# Side-chain replacements in a nanobody against an ACT domain-containing protein

The target was an ACT domain-containing protein from Rhodospirillaceae.

Target sequence: MVLLEASTRRGFHEAVHDIAEAINAAGGWVVTHQFFSNRLASIAFELPARELAAFAAALGDLGVTLHQPVPDRGTEATEIAVQLSITFVQDGPDIRRDVPAFG

Starting nanobody (both chains numbered sequentially): EVQLVESGGGTVQPGGSLRLSCEVSGTGFTILRMGWDRQAPGKQRELVATIHINGKIDYADSVKGRFAISRDKDKNTVYLEMNNLKPEDTAVYYCDVRVLYPGALDGERSWGQGTQVTVSS

Computed backbone of the complex, before any changes:
């Protein structure tokens, strides 16, 4: 299992949605997620090991910064389990989007 | 609801062939991937073959060149053609499907009940 930590200045709901779409596009799938607060989320997912580096680059394009280099998992089609922890940094420009993200 | 109907297992001699099928029924979801796992006695379950939503296909190294996975998109059916079967291919084979319901972040995993494949002389 691969443990990744990331942060983003993007809005909580939009960033999580875009991350999930990027996982699916990489041939992966989200197993489960948990919202600990409006500042911290976790996404557990699986994807082919060979796709991990491209997925990491896609996160950067989405404005999601990984805090560590991704491990070299080789070129095999072996699926790996990943736990991604995301911190939502709210000390940048105030983004007042849809208030009912929590209902 | 996702419902899986597996068929095609059995007993064959080494070098023989079998075709497994798994029909995925239900409505209101997108299939993210379809595939087959297997579990041999005393071993861990392993991925055999998978077709992803984008059409990309992956095989375990142990079956490349002998097994072929395919999909009938009109029927949501996945097939595993197994050729040149060896005693080490003996296992219970499980249909393994991942779906996504509209509005969900999490995919849902479904396994079939399994079908026995036995390769014996």
């Amino acid at each position: 299992m691969v443990l990744l930590e990331a942060s983003t200045r993007r809005g909580f709901h939009e960033a999580v949605h875009d991350i999930a779409e990027a996982i699916n596009a990489a041939g992966g799938w989200v197993v489960t997620h948990q919202f600990f607060s409006n500042r911290l989320a976790s996404i557990a997912f699986e994807l082919p090991a060979r796709e991990l580096a491209a997925f990491a680059a896609a996160l950067g394009d989405l404005g999601v910064t990984l805090h560590q280099p991704v491990p070299d998992r080789g070129t095999e089609a072996t699926e790996i389990a990943v736990q991604l922890s995301i911190t939502f940094v709210q000390d940048g420009p105030d983004i007042r989007r849809d208030v009912p993200a929590f209902g | 609801e996702v419902q899986l109907v597996e068929s095609g297992g059995g007993t064959v001699q080494p070098g023989g062939s079998l075709r497994l099928s798994c029909e995925v029924s239900g409505t209101g979801f997108t299939i993210l991937r379809m595939g087959w796992d297997r579990q041999a006695p005393g071993k861990q379950r392993e991925l055999v073959a998978t077709i992803h939503i984008n059409g990309k296909i992956d095989y375990a190294d142990s079956v490349k060149g002998r097994f072929a996975i395919s999909r009938d998109k009109d029927k949501n059916t996945v097939y595993l053609e197994m050729n040149n079967l060896k005693p080490e291919d003996t296992a219970v084979y499980y249909c393994d499907v991942r779906v996504l319901y509209p509005g969900a972040l999490d995919g849902e995993r479904s396994w079939g009940q399994g079908t026995q494949v036995t390769v014996s002389s």

All structures and binding outcomes described here were computed, not measured.

## 1. D58Y and L100R

In the binder's CDR2, Asp58 formed a salt bridge with target Arg50 and touched Ala77; in CDR3, Leu100 grazed target Asn24. Replacing both was predicted to be an improvement, and this variant became the parent, the best design so far. Tyr58 lay against target Pro48, Arg50 and Glu51, hydrogen-bonding to the last. Arg100 reached the target helix, pairing with Glu21 and hydrogen-bonding to Asn24. Either replacement could explain the gain.

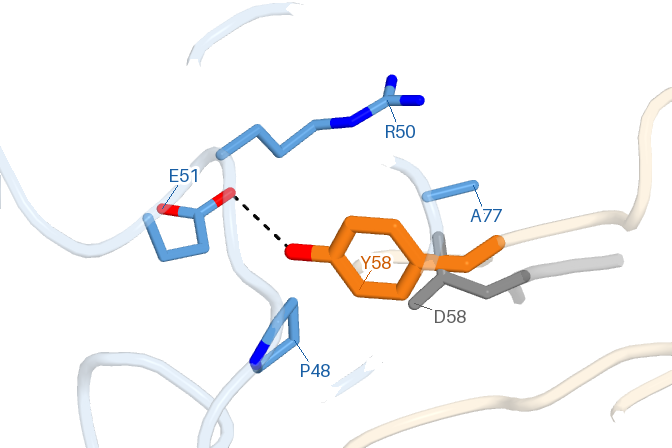
D58Y beside target Pro48, Arg50, Glu51 and Ala77, with the old side chain gray, the new one orange and target residues blue. In every panel, a dashed line is a polar contact in that particular model; only those that persist from model to model count as bonds in the text.

## 2. R100Q and G107L

Arg100 engaged target Glu21 and Asn24, while CDR3 Gly107 shared a backbone hydrogen bond with target Val30. The replacements left the modelled hold much looser than the parent's. No reliable pose emerged; lost charge at 100 or crowding at 107 may have been responsible.

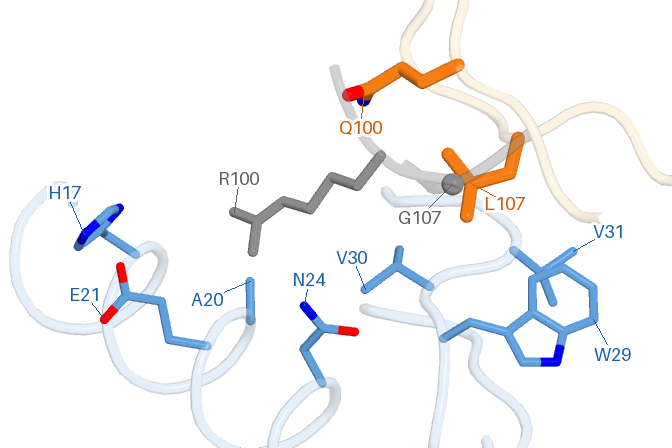
R100Q and G107L with target Glu21, Asn24, Trp29 and Val30.

## 3. R33L and R98Y

CDR1 Arg33 paired with target Glu79; CDR3 Arg98 touched target Trp29 and paired with Glu46 and Glu79. In the model, the replacements appeared to impair binding severely. The binder could not be placed with confidence, perhaps because both positive charges facing Glu79 were gone.

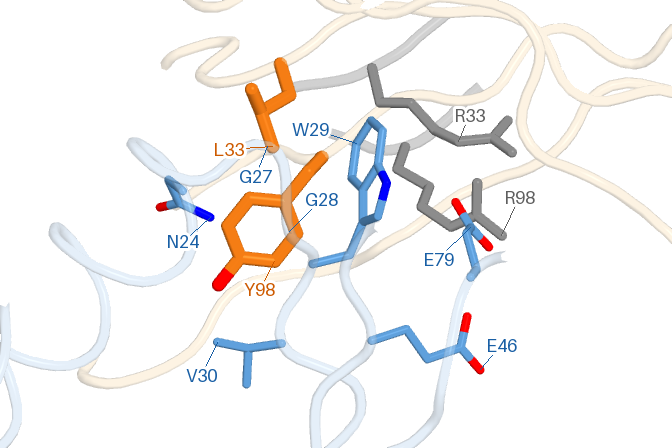
R33L and R98Y with target Trp29, Glu46 and Glu79.

## 4. L105M

CDR3 Leu105 rested against target Val16, Ala20 and His33. With L105M, predicted affinity was neither gained nor lost, and the parent was kept. Methionine also reached target Val30 and Phe35, suggesting that this largely hydrophobic patch had spare room but offered little reward for filling it.

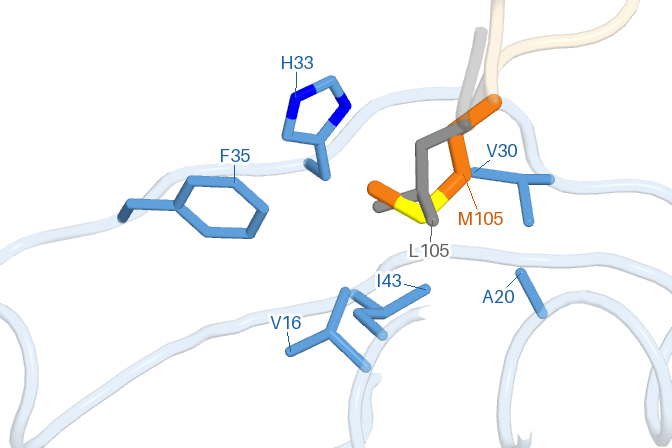
L105M among target Val16, Ala20, Val30, His33 and Phe35.

## 5. G107A

Gly107 met the target through its backbone hydrogen bond with Val30. According to the model, G107A likely enhanced binding, and it was carried forward. Alanine kept that bond and added contact with target Trp29, which binder Arg33 now also touched. The methyl group probably filled a small gap and may have stiffened the loop.

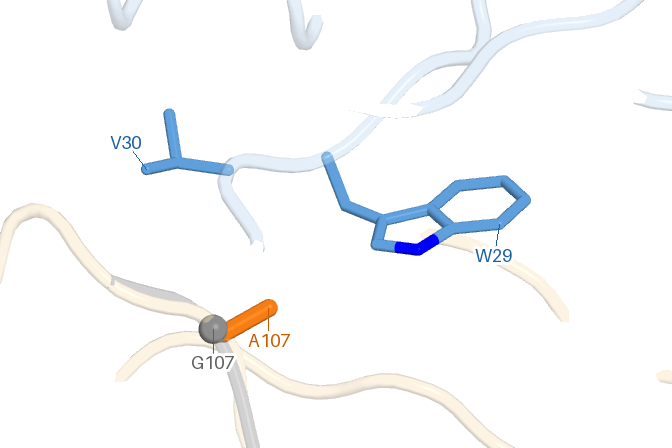
G107A beside target Trp29 and Val30.

## 6. H52F, K56H and R100W

In CDR2, His52 hydrogen-bonded to the backbone of target Gly27 and touched Trp29 and Pro48, while Lys56 paired with target Glu51. Arg100 held target Glu21 and Asn24. The variant was predicted to be far looser than the parent. Its placement was uncertain, and the effects of exchanging these polar contacts for rings could not be separated.

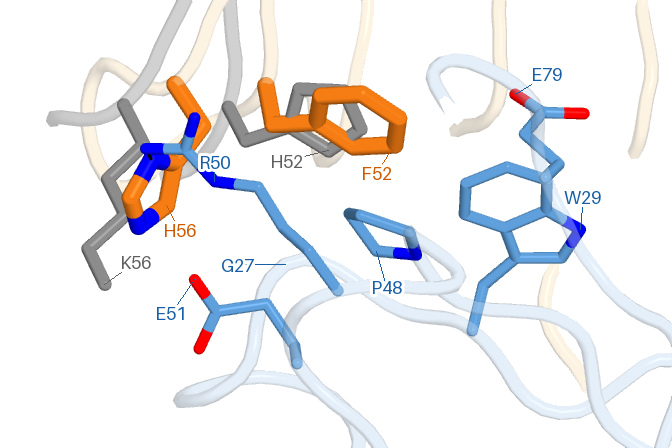
H52F and K56H near target Gly27, Trp29, Pro48 and Glu51.

## 7. K56G, R98V and P102W

Lys56 formed a salt bridge with target Glu51, Arg98 touched target Trp29, and CDR3 Pro102 had no consistent contact. The combination was a predicted improvement and became the parent. Gly56 only brushed target Arg50, Val98 still met Trp29, and Trp102 found no stable partner. Binder Arg33 and His52 gained contact with target Glu79, whereas Leu47 lost it and Tyr58 left Pro48 and Arg50. These contacts did not clearly explain the gain, but the Lys56 salt bridge seemed dispensable.

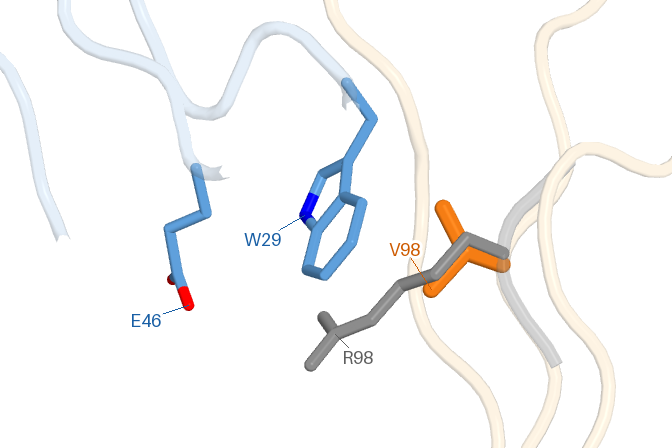
R98V near target Trp29 and Glu46.

## 8. R33N and Y58G

Arg33 lay against target Trp29 and paired with Glu79; Tyr58 now covered target Ala77 and Thr78. Replacing them left the predicted hold much looser. Asn33 retained only Trp29, and Gly58 scarcely reached Ala77. Losing the salt bridge, the ring's surface or both was the likely cause.

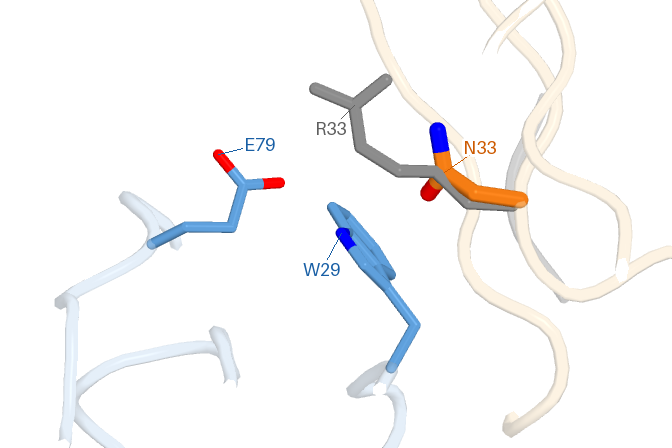
R33N with target Trp29 and Glu79.

## 9. N54L

CDR2 Asn54 touched target Gly27 and hydrogen-bonded to Glu51 and the Ala26 backbone. N54L appeared to impair modelled binding sharply. Leucine made no lasting contact, and other losses followed, including the bond from the binder's Ile57 backbone to target Arg50. The asparagine amide, whose hydrogen bonds leucine cannot reproduce, probably anchored CDR2.

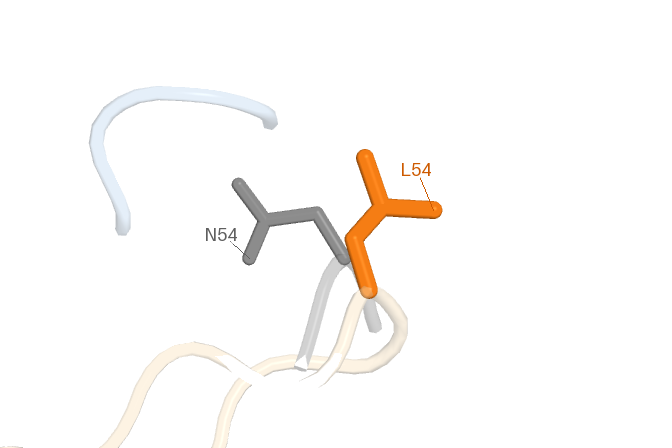
N54L with the old binder laid onto the new pose, where no target residue was close enough to draw.

## 10. V98Y and R100Y

Val98 touched target Trp29, and Arg100 bound target Glu21 and Asn24. With tyrosine at both positions, much predicted affinity was lost. No dependable pose was found; the missing charge at 100 or the bulk of the rings could have been the cause.

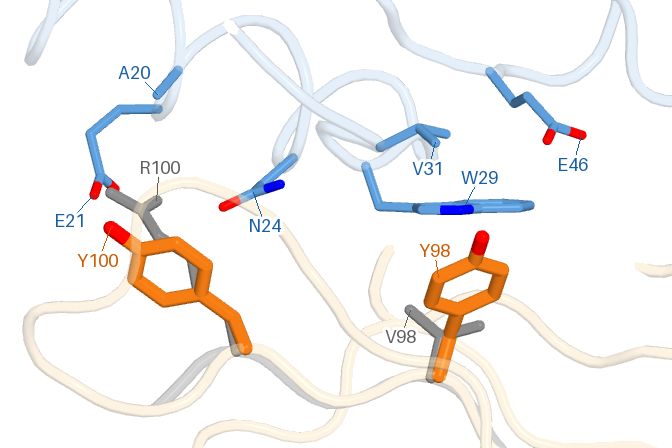
V98Y and R100Y laid onto the parent's pose, near target Glu21, Asn24 and Trp29.

## 11. I53Y

CDR2 Ile53 made only glancing contact with target Asn24. By the model's account, I53Y likely had no effect on binding, and it was not adopted. Tyrosine settled against Asn24, while binder His52 and Asn54 gained contact with target Gly27 and Ala26, respectively. Extra packing here apparently mattered little.

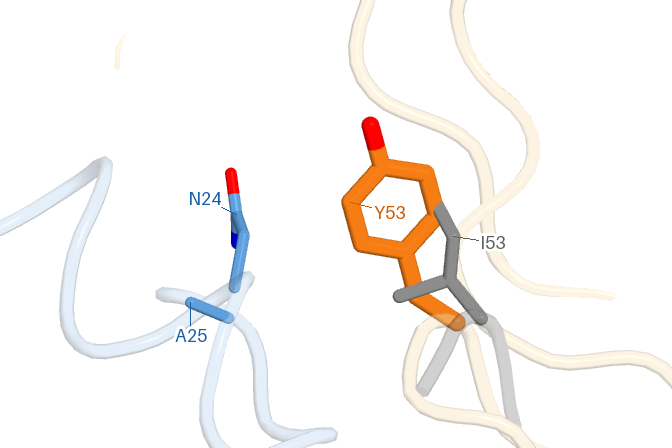
I53Y beside target Asn24 and Ala25.

## 12. L32T and A107M

CDR1 Leu32 contacted target Asn24 and Trp29; Ala107 touched target Trp29 and bonded to the Val30 backbone. The variant was computed to be much looser than the parent. The binder shifted: Thr32 lost steady contact, Met107 kept Trp29 but not the backbone bond, and His52 lost its bond to target Gly27. Crowding by methionine would fit the earlier Leu107 variant, although Thr32 could also have been responsible.

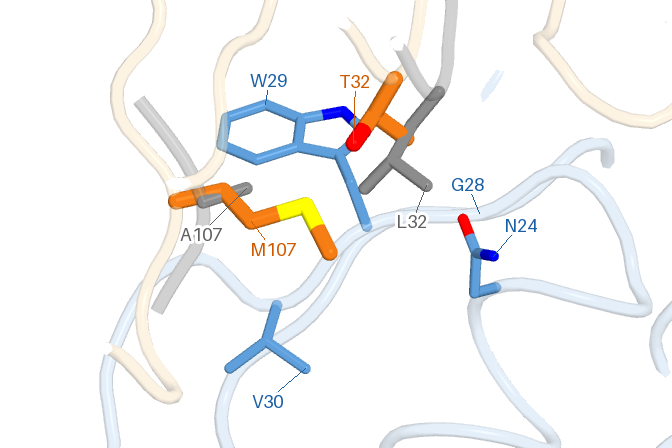
L32T and A107M near target Asn24, Trp29 and Val30.

## 13. R33V, R100S and L105F

Arg33 and Arg100 paired with target Glu79 and Glu21, respectively, and Leu105 touched target Val16, His33 and Phe35. The replacements were predicted to be a major setback. The model gave no trustworthy arrangement, plausibly because neither salt bridge could form.

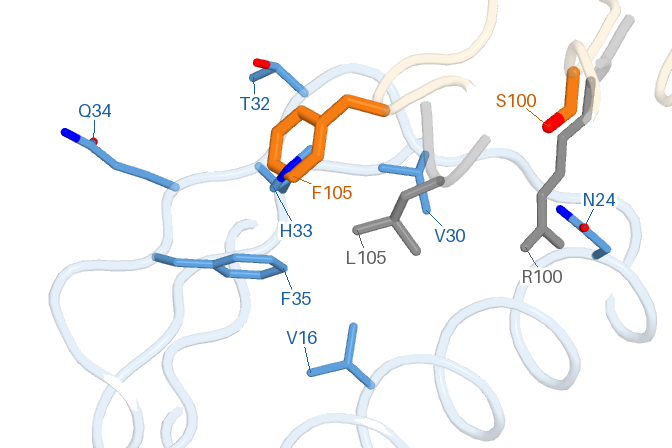
R100S and L105F laid onto the parent's pose, near target Val16, Asn24, His33 and Phe35.

## 14. I57L and L105F

CDR2 Ile57 hydrogen-bonded through its backbone to target Arg50, and Leu105 sat against target Val16, His33 and Phe35. The replacements left the predicted hold about as it was, so the parent stayed. Leu57 preserved the bond, which needs no particular side chain, and Phe105 additionally reached target Ala20, Val30 and Ile43. This tolerance suggested that the arginine replacements had caused the preceding setback.

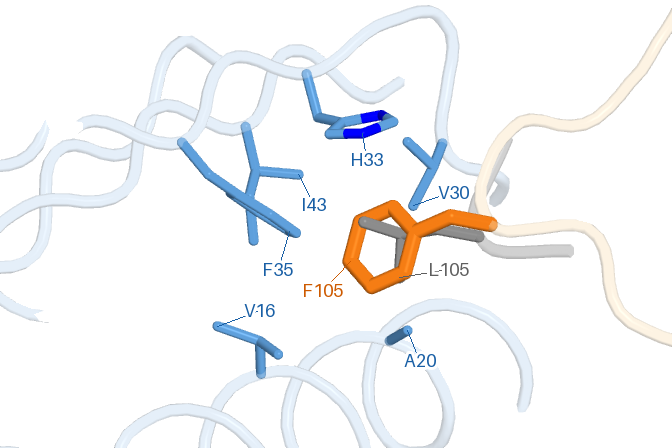
L105F among target Val16, Ala20, Val30, His33, Phe35 and Ile43.

## 15. Y58V, V98G and R100K

Tyr58 touched target Ala77 and Thr78, Val98 touched target Trp29, and Arg100 engaged target Glu21 and Asn24. The replacements appeared to impair predicted binding greatly. Lys100 reproduced the arginine's interactions, and Val58 met target Pro48, Ala77 and Glu79, but Gly98 lost Trp29. That vacancy was a plausible, though not isolated, cause.

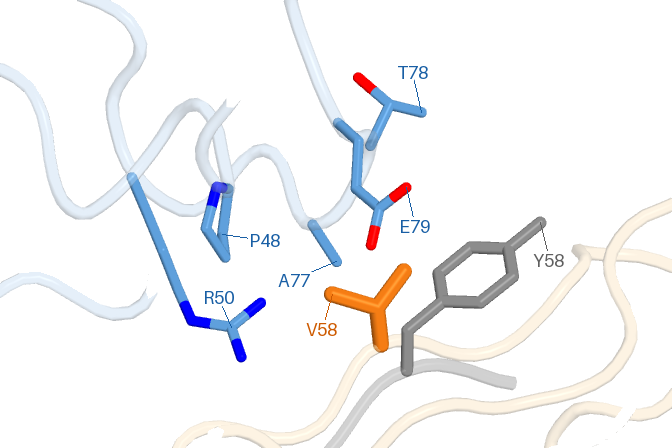
Y58V near target Pro48, Ala77, Thr78 and Glu79.

## 16. I53K, D106N and A107G

Ile53 skimmed target Asn24, CDR3 Asp106 touched target Thr32 and hydrogen-bonded to His33, and Ala107 met target Trp29 and Val30. With these replacements, computed affinity fell steeply. The pose was unresolved. Gly107 undid an earlier gain but had been compatible with a defined interface, so Lys53 or Asn106 probably contributed.

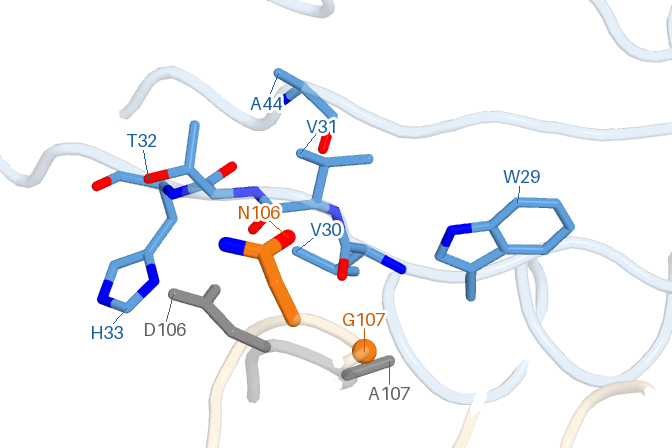
D106N and A107G laid onto the parent's pose, along target Trp29 to His33.

## 17. N54G, V98R and R100P

Asn54 bonded to target Ala26 and Glu51, Val98 touched target Trp29, and Arg100 held target Glu21 and Asn24. The model indicated that the replacements likely diminished binding greatly. No credible complex resulted. Because earlier parents had carried Arg98, losing the polar contacts at 54 and 100, or proline's constraint on the loop, was the likelier explanation.

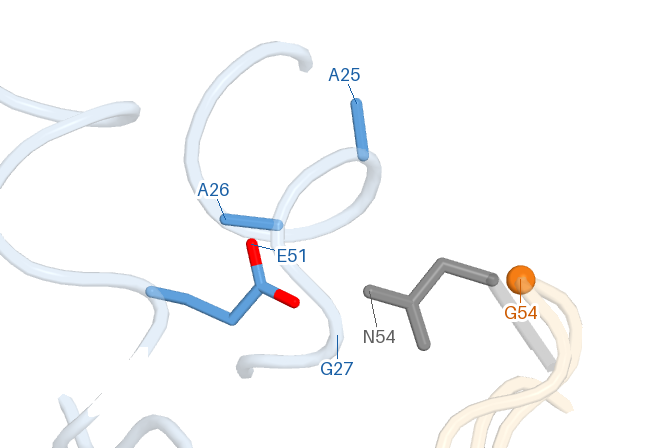
N54G laid onto the parent's pose, near target Ala26, Gly27 and Glu51.

## Final design and target preferences

The best design was variant 7, carrying K56G, D58Y, R98V, L100R, P102W and G107A. It was predicted to bind far better than the starting nanobody, with a confidently modelled interface.

Final sequence: EVQLVESGGGTVQPGGSLRLSCEVSGTGFTILRMGWDRQAPGKQRELVATIHINGGIYYADSVKGRFAISRDKDKNTVYLEMNNLKPEDTAVYYCDVVVRYWGALDAERSWGQGTQVTVSS

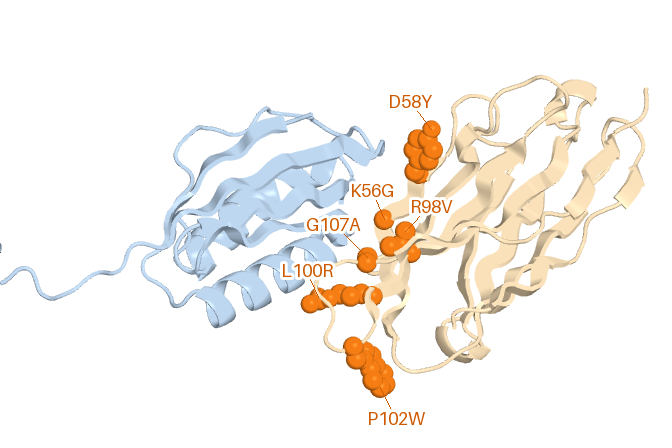
The final complex, with the target pale blue, the binder pale orange and side chains that differ from the start as orange spheres.

The predictions favored positive binder side chains opposite the target's glutamates: Arg33 at Glu79 and Arg100 at Glu21. Every variant replacing either arginine fared much worse, although each also carried other replacements. Around target Trp29, they favored modest nonpolar side chains, namely Leu32, Val98 and Ala107, with the backbone of 107 bonded to target Val30. Alanine there was the only gain traced to a single replacement.

In CDR2, the modelled interface relied on hydrogen bonds from Asn54 to target Ala26 and Glu51, and it also included His52 bonded to target Gly27 and Glu79, and Tyr58 over target Ala77 and Thr78. In CDR3, Asp106 bonded to target His33, while the neighboring patch accepted leucine, methionine or phenylalanine at binder position 105. Larger side chains at 105 or 53 brought no predicted benefit.

The predictions argued most directly against leucine in place of Asn54. On the evidence of combined replacements, they also disfavored removing either salt bridge, long side chains at 107, tyrosine or glycine at 98, and small residues at 58.